# Side-chain changes in a nanobody directed at GDP-mannose pyrophosphatase

The site on this gammaproteobacterial GDP-mannose pyrophosphatase poses a problem of mixed chemistry. An acidic loop, a helix bearing aliphatic side chains and a strand with neighboring opposite charges lie close together, so a binder residue that complements one group may repel the next.

Target sequence: MKKKLTAADMHDPQVIAETPWFSMRKVGIDVAPGERRDFYSIHYPRPAVGIVAIQDEKVLLIRHYRYLIDKVVWAIPSGGVDEGEDPAVAALRELREETGWQAQRVEEIIRFNPSYGSSDQLFITWLATGLHWVGMDADQDEVMETGWFTFDEINQLIARGEMPDGLSLVPLLQLMAQRRSGSLTA

Starting nanobody: QVQLVESGGGLAKPGGSLRLSCVATGTIDRIGRMGWYRQAPGKDRELVAEIGTEDNINYADSVKGRFTISRDDAKNAVYLQMSDLKSEDTAVYYCNIITTSRRDGKDYAYAYWGQGTRVTVSS

Predicted structure:
Amino acid sequence: MKKKLTAADMHDPQVIAETPWFSMRKVGIDVAPGERRDFYSIHYPRPAVGIVAIQDEKVLLIRHYRYLIDKVVWAIPSGGVDEGEDPAVAALRELREETGWQAQRVEEIIRFNPSYGSSDQLFITWLATGLHWVGMDADQDEVMETGWFTFDEINQLIARGEMPDGLSLVPLLQLMAQRRSGSLTA
Amino acid sequence: QVQLVESGGGLAKPGGSLRLSCVATGTIDRIGRMGWYRQAPGKDRELVAEIGTEDNINYADSVKGRFTISRDDAKNAVYLQMSDLKSEDTAVYYCNIITTSRRDGKDYAYAYWGQGTRVTVSS
Repeated sequence: MKKKLTAADMHDPQVIAETPWFSMRKVGIDVAPGERRDFYSIHYPRPAVGIVAIQDEKVLLIRHYRYLIDKVVWAIPSGGVDEGEDPAVAALRELREETGWQAQRVEEIIRFNPSYGSSDQLFITWLATGLHWVGMDADQDEVMETGWFTFDEINQLIARGEMPDGLSLVPLLQLMAQRRSGSLTA
Repeated sequence: QVQLVESGGGLAKPGGSLRLSCVATGTIDRIGRMGWYRQAPGKDRELVAEIGTEDNINYADSVKGRFTISRDDAKNAVYLQMSDLKSEDTAVYYCNIITTSRRDGKDYAYAYWGQGTRVTVSS
């Protein structure tokens, strides 16, 4: 018979390792009477944001290298929320820093936990409209190029494995579903 | 609707000082970030300084130590104190204010821009 776990079954929390961006943690979980197992996880103190910027029926994407998968891929602009920063403000800031475009408006699309079996990371994604060029940061070197893609072109990127990023895929696929139903407002 | 009123530009000599002011009026729920950009003839608009909540301040390298940004939340205002002005500071300066709001369970942010105020530094 499966035990229904609660917070009372969590014991001896430990920080095993810590970086400026996340910590590795361990907790003892009572999974049965007299049986305690170690559970390991990654704690993120702040969410990350992803931005779907749309103008003239095209989406602004960045092209960058992702070392963990050793690939150059297309993705939406993204980044971390700074300490004390509103996530919506972070979305505008990250879009500007990575692409040189400022949006007039952002609206939340969807938020989600990308890997809740092992971390508490939260992604919040934003629809950005009313784009206005304000210039690239001279020190920006993470983004190799930017490009404007229709949703049909994005479907082709996905089919070819050129956008293997969940932070990009989730909001883009959600918007595509809403556009077919007529729920999306620009 | 939010309107930005900029003031404080004009002529200065090298080594001089100017203070730019920008006041936001209208329906404002919360101001999240305020800043100043500038655009010299033939160049892209560039960030000069920005200030978030809890005194998160960022300056362009070219103005560090010479310019100071501040905000007055009671007046919905942002200021740029410019000291030790140089000819390369000649530009149109634009106020930028980012507001946030929450409606129907969703979060929003909006960016507003001033019309620009000219700063000319000439010997």

All structures and outcomes described here are computed predictions that have not been tested by experiment. Numbering is sequential along each chain and follows no antibody scheme. Target residues are labelled as such, and all others belong to the binder. The starting design is the first running best.

## 1. D107->Q

D107->Q, in CDR3, is level with the starting design by the score. Glutamine still rests against target W126, but loses the salt bridge to target R111 and the backbone hydrogen bond to target E108. Removing a negative charge beside that glutamate may offset these losses.

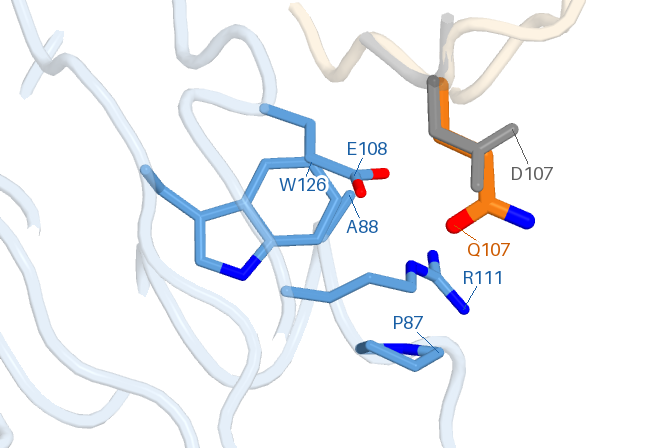
D107->Q near target E108, R111 and W126, with the old side chain gray, the new one orange and target residues blue. The close-ups each come from a single predicted structure, whose polar contacts are dashed; the text counts only contacts that most of the models share.

## 2. Y110->R

Y110->R, in CDR3, is strongly disfavored by the calculation. Tyrosine lies against target R105, whereas arginine brings a like charge close to it, and Y108 also loses contact with that residue. Repulsion in place of packing probably unsettles this part of the loop.

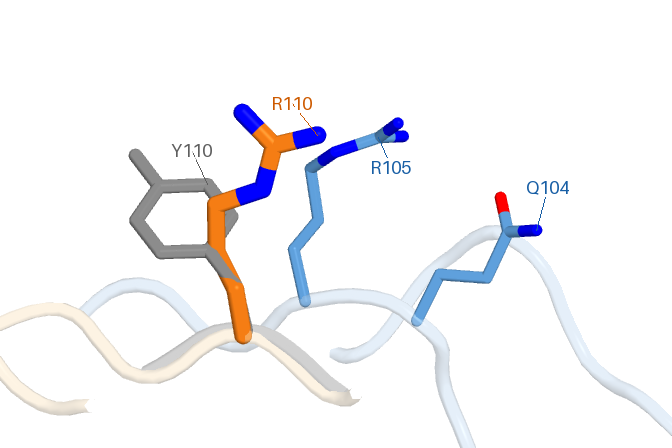
Y110->R with target Q104 and R105.

## 3. Y108->F

The calculation is indifferent to Y108->F in CDR3. Either ring packs against target R105 and E107, suggesting that the hydroxyl contributes little.

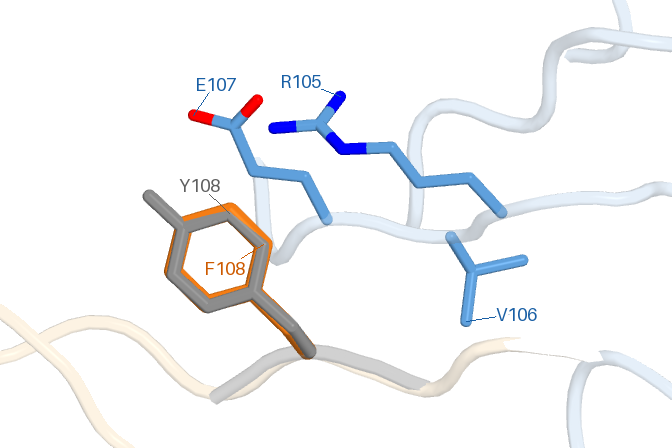
Y108->F beside target R105, V106 and E107.

## 4. R33->K + I98->T + A111->L

R33->K + I98->T + A111->L is inferior by the score. In CDR1, K33 lacks the arginine's salt bridge to target E85. In CDR3, position 98 shifts its contact from target L92 to V89, and L111 adds packing against target Q102. Y37 and E50 both lose their bonds to target R96. These losses may explain the result, but no single change can be blamed.

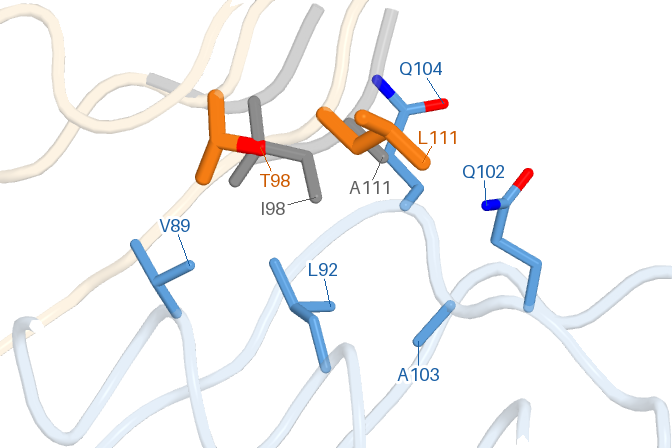
A111->L and I98->T with target V89, L92, Q102 and Q104.

## 5. R103->W

R103->W, in CDR3, leaves the score essentially unchanged. It removes a positive charge near target R105, but the tryptophan finds no lasting contact. That repulsion appears to cost little.

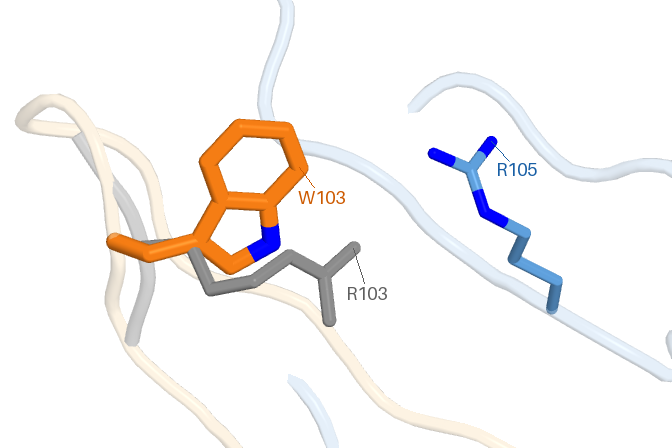
R103->W and target R105.

## 6. I98->L + R103->I + A109->S

The CDR3 variant I98->L + R103->I + A109->S is neither favored nor disfavored. L98 adds contact with target V89, S109 adds contact with target L92, and I103 has no stable partner. D107 loses its salt bridge to target R111, so gains and losses may cancel.

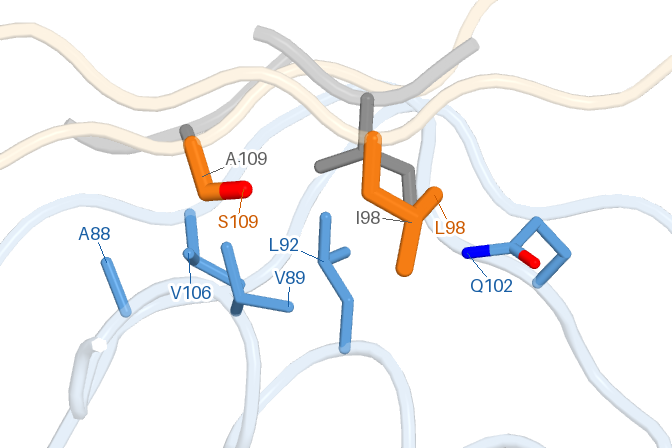
A109->S and I98->L with target A88, V89, L92 and V106.

## 7. G32->H + N56->F + Y108->R

The calculation disfavors G32->H + N56->F + Y108->R. H32 in CDR1 meets target D86 and V89, and R108 forms a salt bridge with target E107, while F56 in CDR2 stays unengaged. These gains may be outweighed by the loss of the E50 salt bridge to target R96 and the T53 hydrogen bond to target G84.

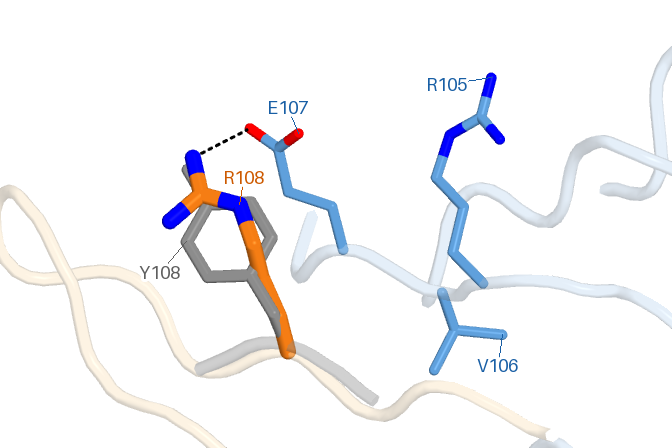
Y108->R with target R105, V106 and E107.

## 8. N96->R

N96->R, at the base of CDR3, is inferior by the score, so the starting design remains the running best. Like asparagine, arginine only grazes target Q102, and this contact does not explain the result. The cost may be indirect, since E50 loses its salt bridge to target R96.

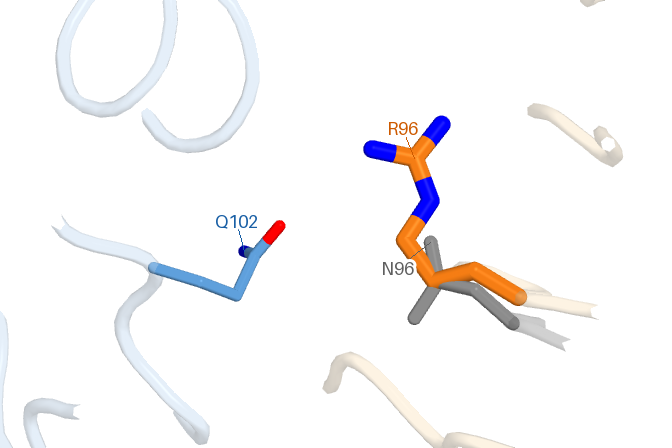
N96->R near target Q102.

## 9. N56->K + A109->G + A111->S

N56->K + A109->G + A111->S is superior by the score and becomes the running best. Where N56 only brushes target E83, K56 forms a salt bridge with target D82 in the acidic loop. S111 adds a hydrogen bond to target Q102. G109 gives up packing against target A88 but keeps its backbone bond to target V106. The new polar contacts plausibly help, although the changes are not tested separately.

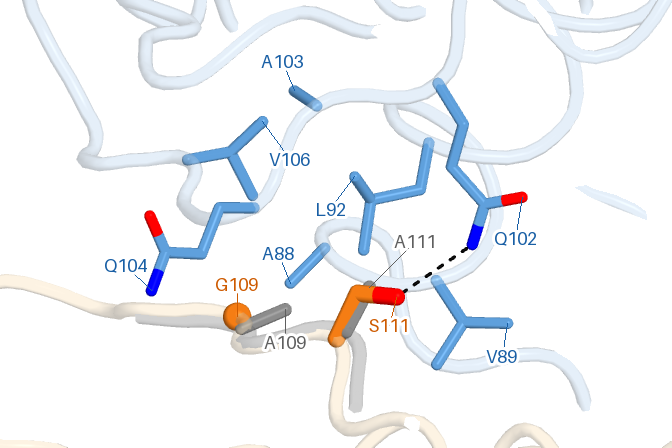
A109->G and A111->S with target A88, Q102, Q104 and V106.

## 10. G109->W

G109->W is far inferior to the new running best by the score. Glycine pairs with the backbone of target V106, whereas the variant cannot be placed reliably on the target. An indole is probably too large for a position so close to the strand.

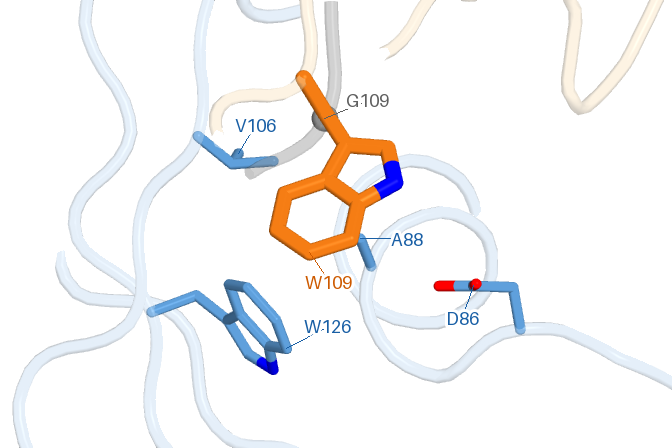
G109->W with target D86, A88, V106 and W126.

## 11. R30->P + R33->W + D107->T

R30->P + R33->W + D107->T is disfavored by the calculation. The changes remove salt bridges to target D86, E85 and R111, respectively, and T107 also lacks the backbone bond to target E108. W33 lies against target V89 and R93, which apparently does not make up for the combined loss.

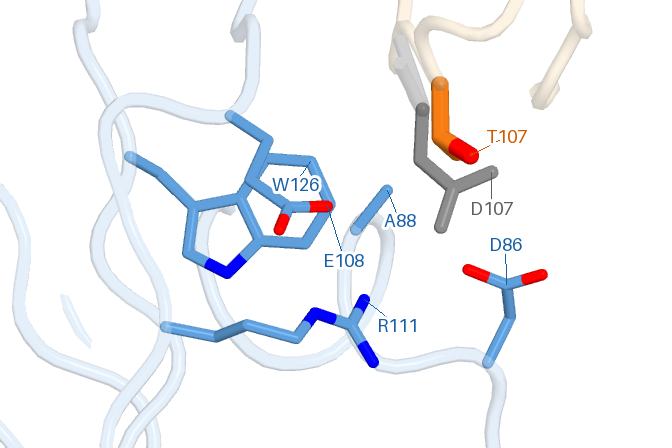
D107->T with target E108, R111 and W126.

## 12. Y108->F

Y108->F, now made in the updated design, ties with the running best. Phenylalanine keeps the contact with target E107 and adds one with target R105. Again the hydroxyl seems dispensable, and tyrosine is retained.

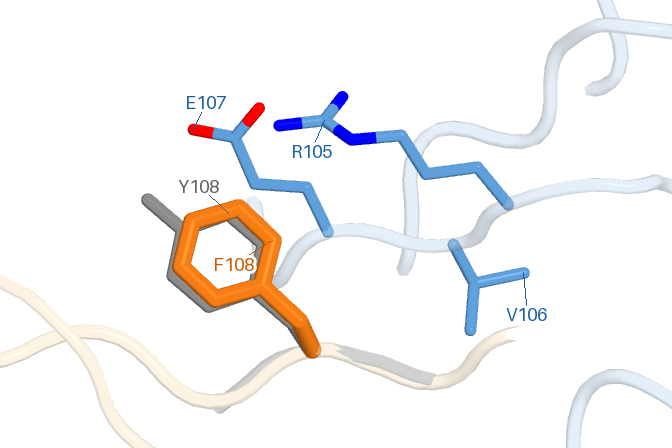
Y108->F with target R105, V106 and E107.

## 13. D107->G

The calculation favors D107->G, which is carried forward. Glycine gives up the salt bridge to target R111 and packing against target W126, but its backbone keeps and extends the hydrogen bonding to target E108. At target D86, a hydrogen bond from T100 appears as the R30 salt bridge disappears. Glutamine also removed the charge, without benefit, so glycine's small size or backbone freedom is the likelier cause.

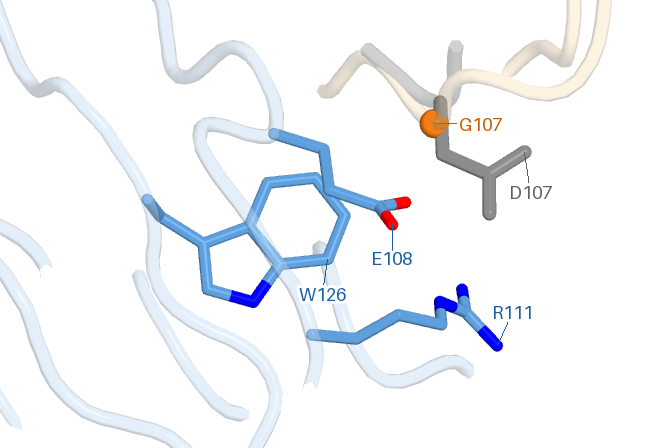
D107->G beside target E108, R111 and W126.

## 14. G32->D + Y108->H + S111->D

G32->D + Y108->H + S111->D is heavily disfavored by the calculation. In the running best, Y108 lies against target R105 and E107, and S111 bonds to target Q102 and Q104. The variant yields no dependable complex, so its contacts cannot explain the result. New carboxylates near a partly acidic surface are one possible cause.

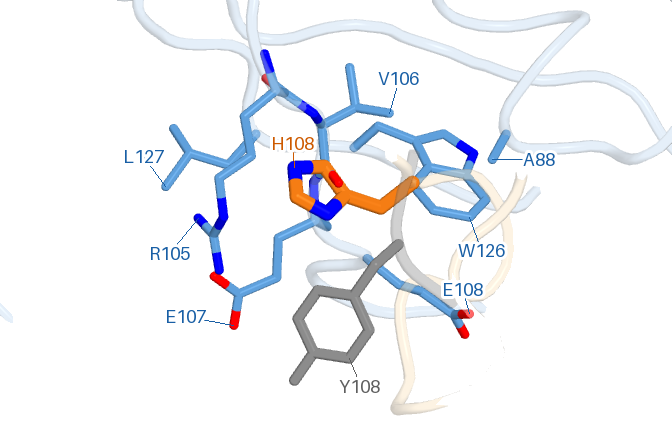
Y108->H, laid onto the earlier design's pose, with target R105, V106 and E107.

## 15. R33->L

R33->L is superior by the score and joins the running best. By this stage R33 has no salt bridge to target E85, and it touches target V89 while sitting close to the positive target R96. Leucine keeps the valine contact, so the gain probably comes from nonpolar packing without the repulsion.

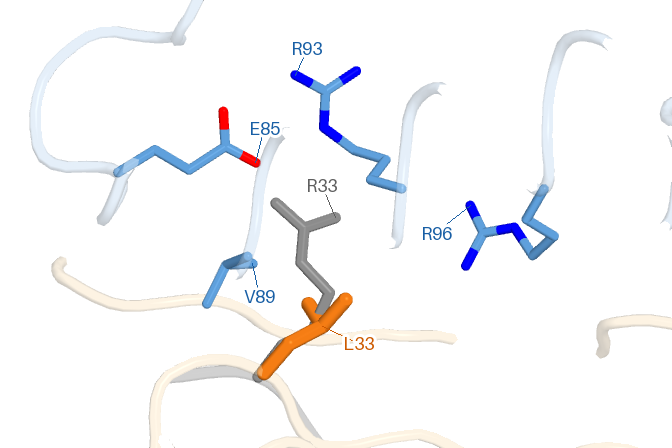
R33->L with target E85, V89, R93 and R96.

## 16. T100->V + G109->S + Y110->K

By the score, T100->V + G109->S + Y110->K is far inferior. V100 in CDR3 cannot make threonine's hydrogen bond to target D86, while S109 retains the backbone bond to target V106. K110 still touches target R105, and K106 loses its salt bridge to target E107. A cation at 110 recalls variant 2, but its share of the cost is not isolated here.

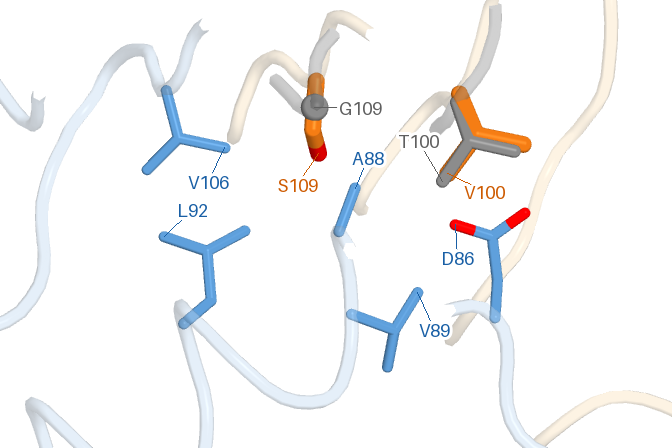
G109->S and T100->V with target D86, A88 and V106.

## 17. E54->V

E54->V, in CDR2, makes no appreciable difference to the score and is not kept. Glutamate only skims target E83 and G84, and valine settles against the latter. This added contact seems too slight to matter.

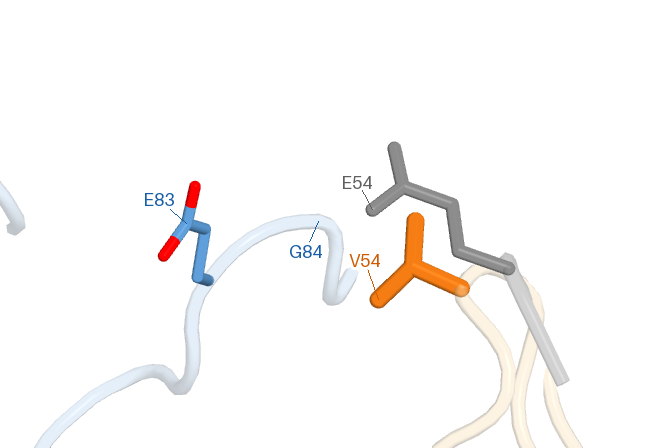
E54->V near target E83 and G84.

## 18. Y108->R

Y108->R alone is on a par with the running best, which stays unchanged. Arginine leaves target R105 and forms a salt bridge with target E107, while K106 loses its own bridge to that glutamate. The new ion pair appears merely to replace the old one.

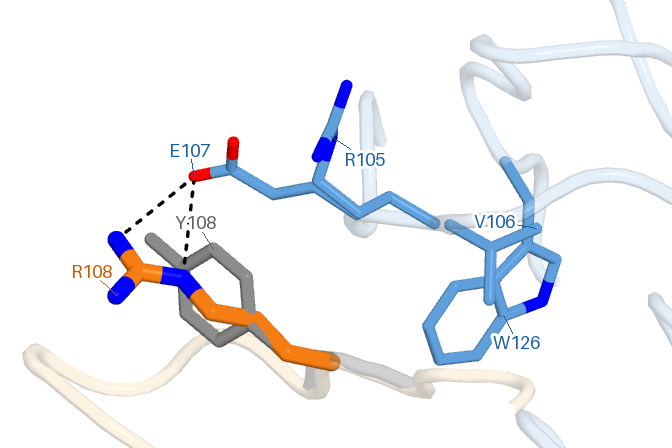
Y108->R beside target R105, E107 and W126.

## What the target asks of a binder

The overall best design is variant 15, which carries R33->L + N56->K + D107->G + A109->G + A111->S. It is far superior to the start by the score, and its interface is predicted with confidence.

Final sequence: QVQLVESGGGLAKPGGSLRLSCVATGTIDRIGLMGWYRQAPGKDRELVAEIGTEDKINYADSVKGRFTISRDDAKNAVYLQMSDLKSEDTAVYYCNIITTSRRDGKGYGYSYWGQGTRVTVSS

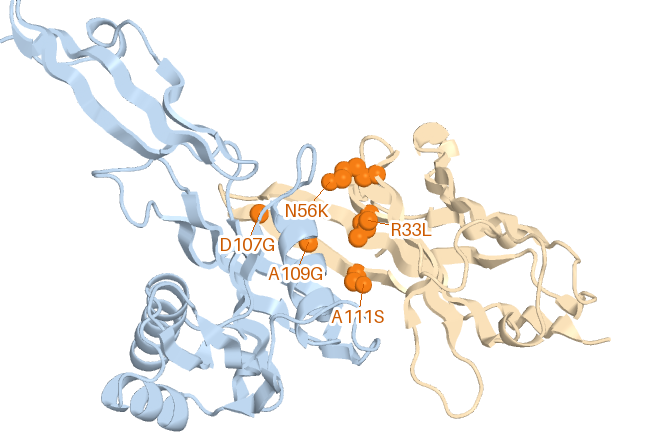
The final complex, with the target pale blue, the binder pale orange and side chains that differ from the start as orange spheres.

The predictions favor a CDR3 whose backbone pairs with the target strand, joining G107, G109 and S111 to target E108, V106 and Q104, respectively. Small residues suit these positions, and the serine also bonds to target Q102. Between them, tyrosine is preferred at 110 against target R105, while 108 accepts tyrosine, phenylalanine or arginine.

Along the helix, the favored design sets aliphatic L33 and I98 against target V89 and L92, while Y37 and E50 hold target R96. At the acidic loop it offers a cation and hydrogen-bonding side chains: K56 to target D82, T53 to target G84 and T100 to target D86. Positions 54 and 103 appear tolerant.

The calculations argue against bulk at 109, positive charge at 110, arginine at binder position 96, and combinations that separate E50 from target R96. A new salt bridge does not by itself predict a better design, particularly when it displaces an existing one.